# Fitting antibody loops to a β-strand surface

How can antibody loops grip a surface that mixes oily side chains, charges and backbone groups able to form hydrogen bonds? That is the problem posed by this site, made mostly of β-strands, on a CHRD domain-containing protein from Bacillus. Covering nonpolar surface generally pays, but any polar group stripped of water needs a new partner.

The target sequence is: MFFSNLCGVEEVPAVETMARGKAYFVLSQDNRSLEFKLRLYALDQVTMGHLHLGPKGTNGPVVGFLFGPIEKPISIEYAIFTGEITQANLAGSLAGHSLRDLVNEINVENIYINVRTVQHPSGEIRGQLSSCCC

The starting antibody Fv is: VH: QVQLVQSGAEVKKPGSSVKVSCKSSGGSIRINPISWVRQAPGQGLDWMGGIDVLFKSTAYAQKFQGRVTISADIFSNTAYMELNSLTSEDTAVYFCARPLAYISPNFKPVWGQGTTVTVSS VL: QSALTQPPAVSGTPGQRVTISCSGSDSNIGSYYVNWYQQFPGTAPKLLIYSNNQRPSVVPDRFSGSKSGTSASLAISGLQSEDEAEYYCAALGSDLTKWVFGGGTQLTVL

Backbone model:
């Protein structure tokens, strides 16, 4: 299982927001998808969520699509987003690569999650993915 | 591709219990919640309860509280619904489902094929 | 008694626009996302609309949903004979384990 805490201070540059998130990623039993659940709090007009390549404190390219763009942005006090990443969802430098290549980047903490809103089109909350059980 | 495959049809006597299984393939029940919904002949959809294994949360409809038990086995990737003290009014098709939460373009909402339970006096 | 109220029946003719209403309360529709399901006899329900107004890519664009306050509506434009089915609104709690269904609406295509 991979985990991330998302907050505004992890954005580059940091974003002042009360919004928070937690992300959970699990390999499916057939190893053909990386299934995810996002717990999102206090977000106004959510538009999209992505995986990016890059270490903590840097901005990097999109390498995976989690959700969106949402045609009619939604505002949430508390919501759970679910879905999956397959080879077809990989983009940028991971386009045409295997799901294993994505997992290898996660294992070296080189993948982060970014959640975007209308007010913060480059991201409102962000967190690094890791295999840590904390 | 996610599928929910349920156990076969059952014929039960009043006062007995039934346990219906719902095996998930392609999707983990560790992270994806499972709900149980029944439909009596000629009637609407009647939510019974649901389980979220990751968040250790189980919820039951008030109508079934005390008679229904919903559980999951992560090892077999299978959810279960057990309904006790059956009466003829419990004759229905029982569905398990992976409900769609919020927007997720890659999420595949899925219902099991249904399990017919007949309670004959 | 369903917590969400739908008309038991609605009818229309081919090409017509029809709407199916769903009335609830602050504790369900007012607080939660609304889904719509289509069900043919002897089959499991099929998702038509999620998150109030979002449509899966496999669902024709003549199906649309809306939500206002404690009420929701499903609209079907360009009505076709194959649209004859039972339709359910549902409200899904944020914990994803609590589901509230409407009583269903039988759509007849005349």
């Amino acid at each position: 299982m991979f985990f991330s805490n998302l907050c505004g201070v992890e954005e580059v540059p940091a974003v002042e927001t009360m919004a928070r998130g937690k992300a959970y990623f699990v390999l499916s039993q057939d190893n053909r998808s990386l299934e995810f659940k996002l717990r999102l709090y206090a977000l106004d007009q959510v538009t999209m969520g992505h995986l990016h390549l890059g270490p903590k404190g840097t901005n990097g390219p999109v390498v995976g699509f989690l959700f969106g763009p949402i045609e009619k942005p939604i505002s949430i006090e508390y919501a759970i987003f679910t879905g999956e990443i397959t080879q077809a969802n990989l983009a940028g430098s991971l386009a045409g690569h295997s799901l294993r290549d994505l997992v290898n980047e996660i294992n070296v903490e080189n993948i982060y999650i970014n959640v975007r809103t209308v007010q913060h089109p480059s991201g409102e909350i962000r967190g690094q993915l890791s295999s840590c059980c904390c | 591709q996610v599928q929910l495959v349920q156990s076969g049809a059952e014929v039960k006597k009043p006062g007995s219990s039934v346990k219906v299984s719902c095996k998930s393939s392609g999707g983990s029940i560790r992270i994806n919640p499972i709900s149980w919904v029944r439909q009596a002949p000629g009637q609407g959809l009647d939510w019974m309860g649901g389980i979220d294994v990751l968040f250790k949360s189980t919820a039951y409809a008030q109508k079934f509280q005390g008679r229904v038990t919903i559980s999951a086995d992560i090892f077999s990737n299978t959810a279960y619904m057990e309904l006790n003290s059956l009466t003829s009014e419990d004759t229905a098709v029982y569905f398990c489902a992976r409900p769609l939460a919020y927007i997720s373009p890659n999420f595949k909402p899925v219902w099991g094929q249904g399990t017919t339970v007949t309670v004959s006096s | 008694q369903s917590a969400l109220t739908q008309p038991p029946a609605v009818s229309g003719t081919p090409g017509q626009r029809v709407t199916i209403s769903c009335s609830g309360s602050d504790s369900n529709i007012g607080s939660y996302y609304v889904n719509w399901y289509q069900q043919f006899p002897g089959t499991a329900p099929k998702l038509l609309i999620y998150s109030n107004n979002q449509r899966p890519s496999v669902v024709p664009d003549r199906f649309s949903g809306s939500k206002s306050g404690t009420s929701a509506s499903l609209a079907i434009s360009g009505l076709q004979s194959e649209d004859e089915a039972e339709y359910y609104c549902a409200a899904l709690g944020s914990d994803l384990t609590k589901w509230v269904f409407g009583g269903g609406t039988q759509l007849t295509v005349l």

All structures and outcomes here are computed, so they are plausible but untested by measurement. Residues are numbered sequentially along each chain, and the antibody's are marked heavy or light. Each round mutates the template, meaning the best design so far.

## The heavy loops and CDR-L3

What happens when heavy I31R in CDR-H1 is combined with light L96P in CDR-L3?

The pair is predicted to be very harmful. In the template, heavy I31 nestles among target Y24, E35, F36 and K37, with a backbone hydrogen bond to K37, while light L96 rests on target I80. The variant cannot be placed reliably. Arginine may fit poorly and proline may distort its loop, but their effects cannot be separated.

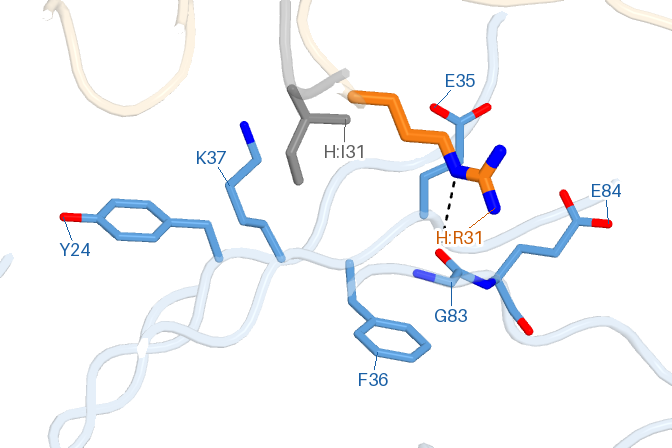
Heavy I31R, with the old side chain gray, the new one orange, and target residues including Y24, E35, F36 and K37 blue. Each close-up shows one of several predicted models, with close polar atoms joined by dashes; the text follows the consensus of the predictions, so the two can differ.

How does heavy L54P, in CDR-H2, fare?

It is expected to reduce affinity sharply. The leucine lies against target Y24, and no dependable binding geometry emerges with proline. Proline restricts the backbone and removes an amide hydrogen, so the cost may lie in loop shape.

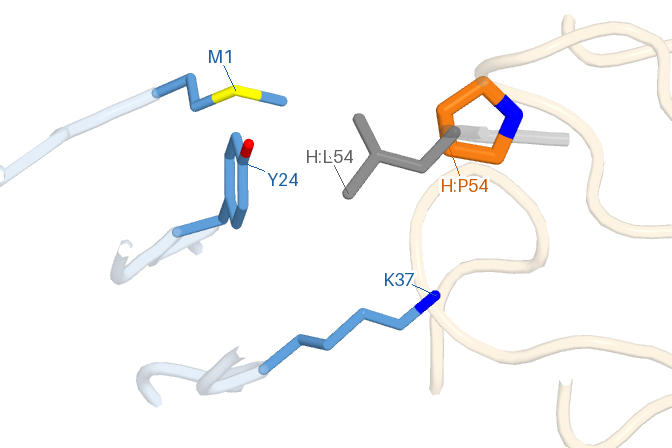
Heavy L54P, overlaid on the template's pose near target M1, Y24 and K37.

What follows from heavy F55K in CDR-H2 together with light D95N in CDR-L3?

Binding is predicted to be severely impaired. Heavy F55 contacts target Y24, K37, R39 and I80, whereas light D95 only grazes target I80. The new contacts are uncertain. Trading an aromatic ring for a positive charge beside two basic residues is a plausible cause, though the light mutation may contribute.

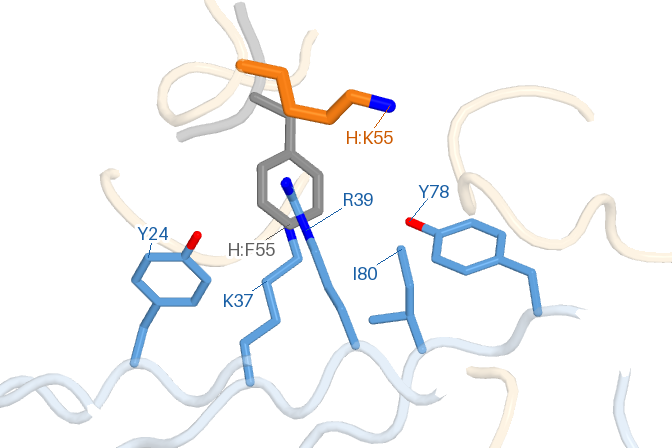
Heavy F55K among target Y24, K37, R39, Y78 and I80.

What does heavy Y102T/N106K do in CDR-H3?

This combination is predicted to be damaging, though less drastically. Heavy Y102 meets target A79 and F81, and heavy N106 touches target E84 and hydrogen-bonds to target N89. Threonine may cover less surface than tyrosine, but the variant's placement is unclear and neither mutation is tested alone.

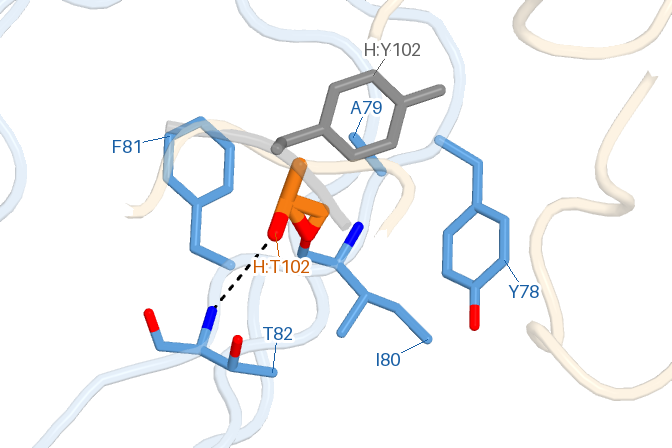
Heavy Y102T beside target Y78, A79, I80, F81 and T82.

Back in CDR-H2, what is the effect of heavy L54K?

A large loss of affinity is expected, and the complex cannot be modelled with confidence. Lysine puts a charge where leucine met target Y24. It might also repel target K37, which forms a salt bridge with heavy D52.

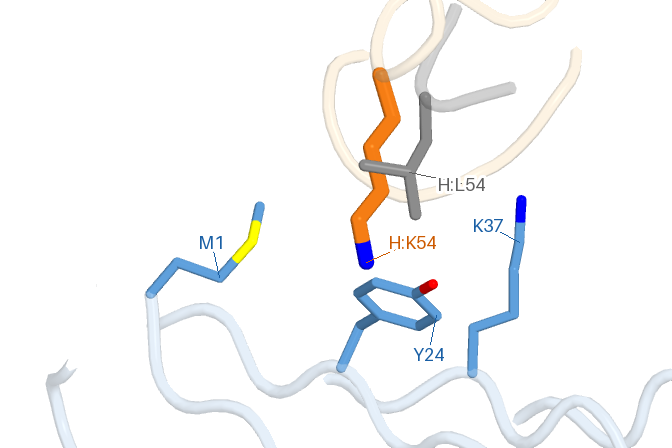
Heavy L54K, superimposed on the template's pose with target M1, Y24 and K37.

How does CDR-H1 respond to heavy I31N alone?

The mutation is predicted to be highly damaging. Asparagine is close to isoleucine in size but polar, which suggests that the spot beside target Y24 and F36 needs a nonpolar occupant. No trustworthy structure of the variant is available to confirm this.

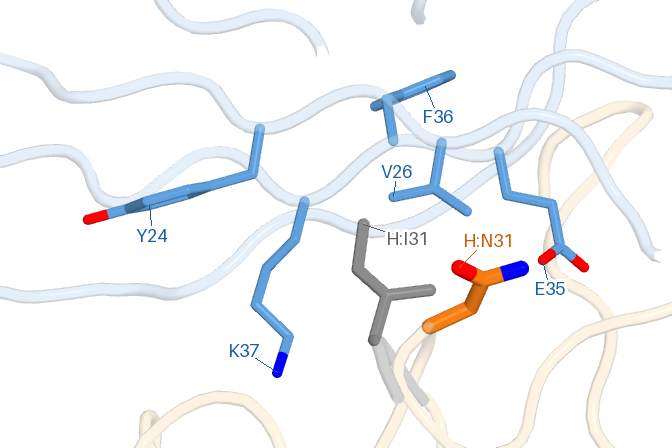
Heavy I31N, laid onto the template's pose with target Y24, V26, E35, F36 and K37.

What about light D95P in CDR-L3?

It is predicted to impair binding greatly, so the starting design remains the template. The aspartate's faint contact with target I80 does not explain this, and the variant's contacts are unresolved. Proline may displace the neighbouring light S94 and L96, which lean on target Y78 and I80 respectively.

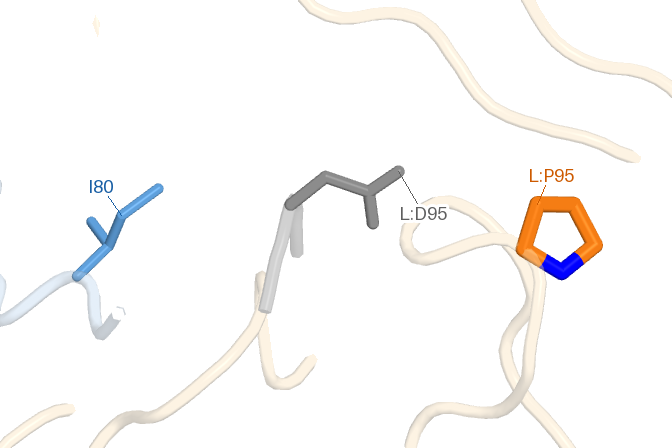
Light D95P, overlaid on the template's pose beside target I80.

## CDR-H3 and the target's phenylalanines

What comes of heavy P105F?

This mutation is expected to enhance affinity, and it enters the template. Proline only skims target L66, F67 and G68. Phenylalanine settles against target F36, F67 and F81, and its backbone hydrogen-bonds to that of target T82 and E84. The gain plausibly combines aromatic packing with a backbone freed to pair with the target strand.

Heavy I103 also gains contact with target F81 and a backbone bond to T82, and heavy S28 reaches target V26. These gains apparently outweigh the lost links from heavy Y102, N106 and F107 to target F81, N89 and T82 respectively.

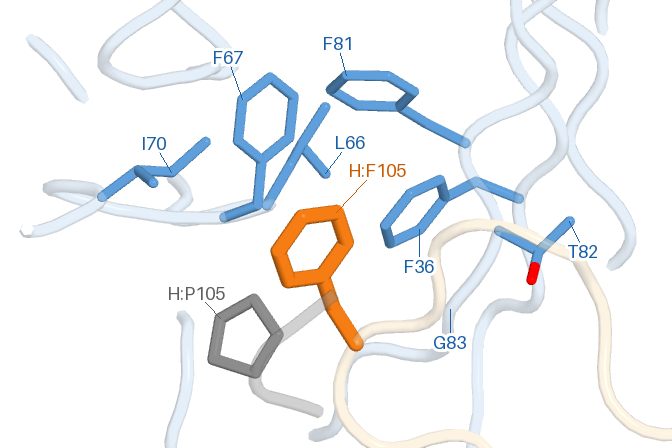
Heavy P105F with target residues including F36, F67, F81 and T82.

## Around CDR-H1

Where does heavy R30L/P109D, spanning CDR-H1 and CDR-H3, lead?

The pair is predicted to be tolerated, with no clear gain, and is not carried forward. Heavy R30 rests against target M1, while leucine merely brushes target M1 and V26. Heavy position 109 has no persistent target contact in either form. The backbone bond from heavy F105 to target E84 disappears at no evident cost.

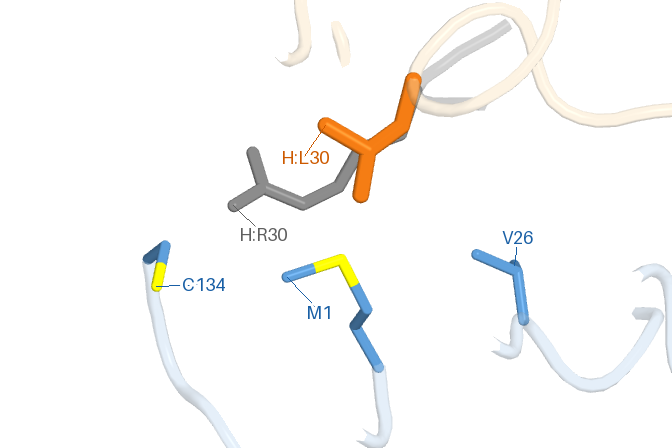
Heavy R30L near target M1, V26 and C134.

And heavy R30L by itself?

It is predicted to be harmless but no better, leaving the template unchanged. Contact with target M1 again fades, suggesting that neither this contact nor the arginine's charge contributes much.

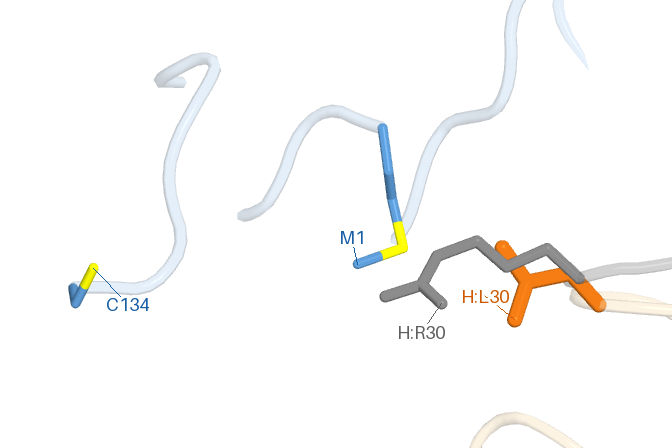
Heavy R30L beside target M1 and C134.

How does heavy G27V/I31Y compare with the template?

Affinity is expected to fall steeply, and no reliable arrangement of the complex emerges. Heavy G27 scarcely reaches target E35, but glycine may allow a turn that valine resists. Tyrosine may overfill the space that heavy I31 occupies among target Y24, V26, E35, F36 and K37. Either could be responsible.

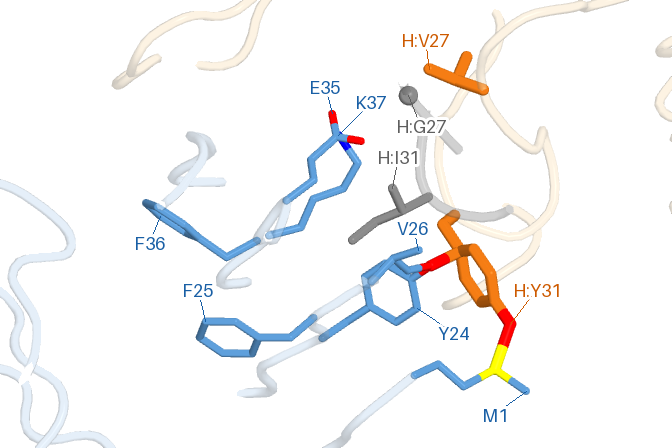
Heavy G27V/I31Y with target residues including Y24, V26, E35, F36 and K37.

## Across the heavy-chain face

What results from heavy L54A/L100P, in CDR-H2 and CDR-H3?

Together they are predicted to improve binding, and both join the template. Heavy L54 lay against target M1 and Y24, whereas alanine only grazes target Y24 and K37. Heavy position 100 makes no lasting target contact before or after.

The gains appear elsewhere: heavy Y102 contacts target I76 and A79, and light D95 forms a salt bridge with target R39. Meanwhile heavy S28 leaves target V26, and heavy F105 loses its backbone bond to target E84. A smaller side chain or a stiffer CDR-H3 may let the antibody settle differently, but neither mutation can be credited alone.

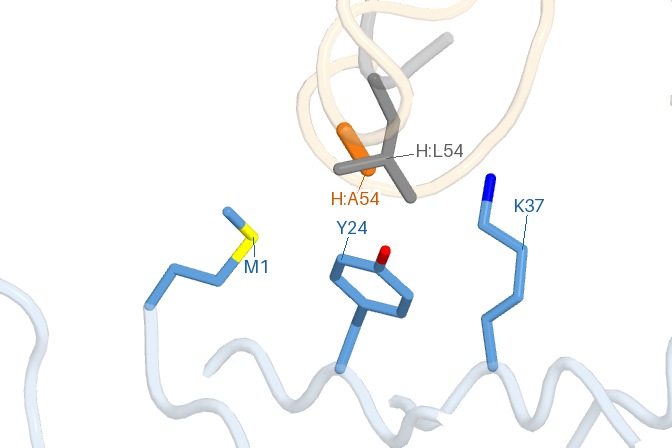
Heavy L54A near target M1, Y24 and K37.

What difference does heavy S28T make in CDR-H1?

It is predicted to be strongly harmful. Threonine keeps serine's backbone hydrogen bond to target E35 and adds contact with target V26. However, heavy I31 loses target F25, and light D95 loses both its salt bridge to target R39 and a hydrogen bond to target Y78. The extra methyl group may shift the whole antibody, buying a local contact at the expense of others.

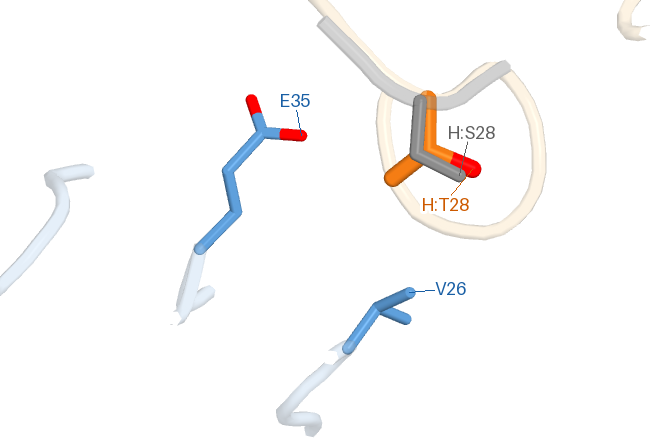
Heavy S28T beside target V26 and E35.

What if a CDR-H3 mutation accompanies it, as heavy S28T/P99L?

The pair is expected to reduce affinity greatly, and the template stands. Threonine again meets target V26, but now the bond to target E35 is gone. Neither residue at heavy position 99 steadily touches the target. Heavy Y102 loses target I76 and A79, and light S94 loses target Y78. Since heavy S28T alone is predicted to be so damaging, the leucine's share is unknown.

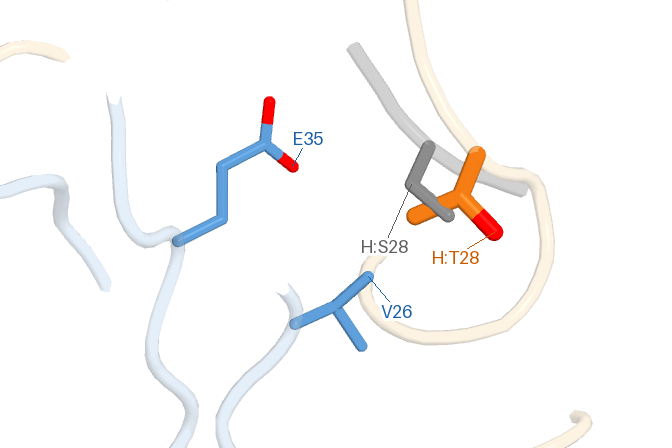
Heavy S28T in the double mutant, with target V26 and E35.

## The whole interface

The best design carries heavy L54A/L100P/P105F and is predicted to bind far better than the start, although its modelled interface is only moderately certain.

Its sequence is: VH: QVQLVQSGAEVKKPGSSVKVSCKSSGGSIRINPISWVRQAPGQGLDWMGGIDVAFKSTAYAQKFQGRVTISADIFSNTAYMELNSLTSEDTAVYFCARPPAYISFNFKPVWGQGTTVTVSS VL: QSALTQPPAVSGTPGQRVTISCSGSDSNIGSYYVNWYQQFPGTAPKLLIYSNNQRPSVVPDRFSGSKSGTSASLAISGLQSEDEAEYYCAALGSDLTKWVFGGGTQLTVL

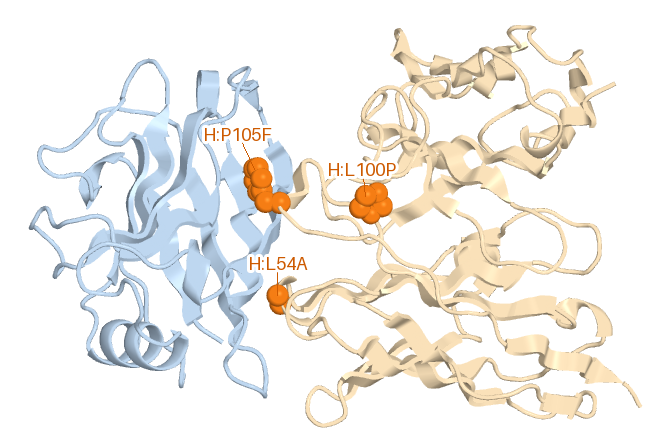
The final complex, with the target pale blue, the antibody pale orange and the side chains of heavy L54A/L100P/P105F as orange spheres.

The predictions favor a CDR-H3 whose backbone, at heavy 102, 103 and 105, pairs with the strand bearing target I80 and T82. Its side chains should cover the adjoining nonpolar surface, notably with an aromatic ring at heavy 105 against target F67 and F81. Further packing comes from a compact hydrophobic residue at heavy 31, an aromatic one at heavy 55 and leucine at light 96. Complementary charges complete the modelled interface: heavy D52 with target K37, heavy R98 with target E35, and light D95 with target R39.

They also favor keeping serine at heavy 28 and combining alanine at heavy 54 with proline at heavy 100, while heavy 30 accepts arginine or leucine. They argue against threonine at heavy 28, a polar residue at heavy 31, lysine or proline at heavy 54, and proline at light 95. Bulk at heavy 31 and positive charge at heavy 55 look unfavorable too, though that evidence comes only from paired mutations.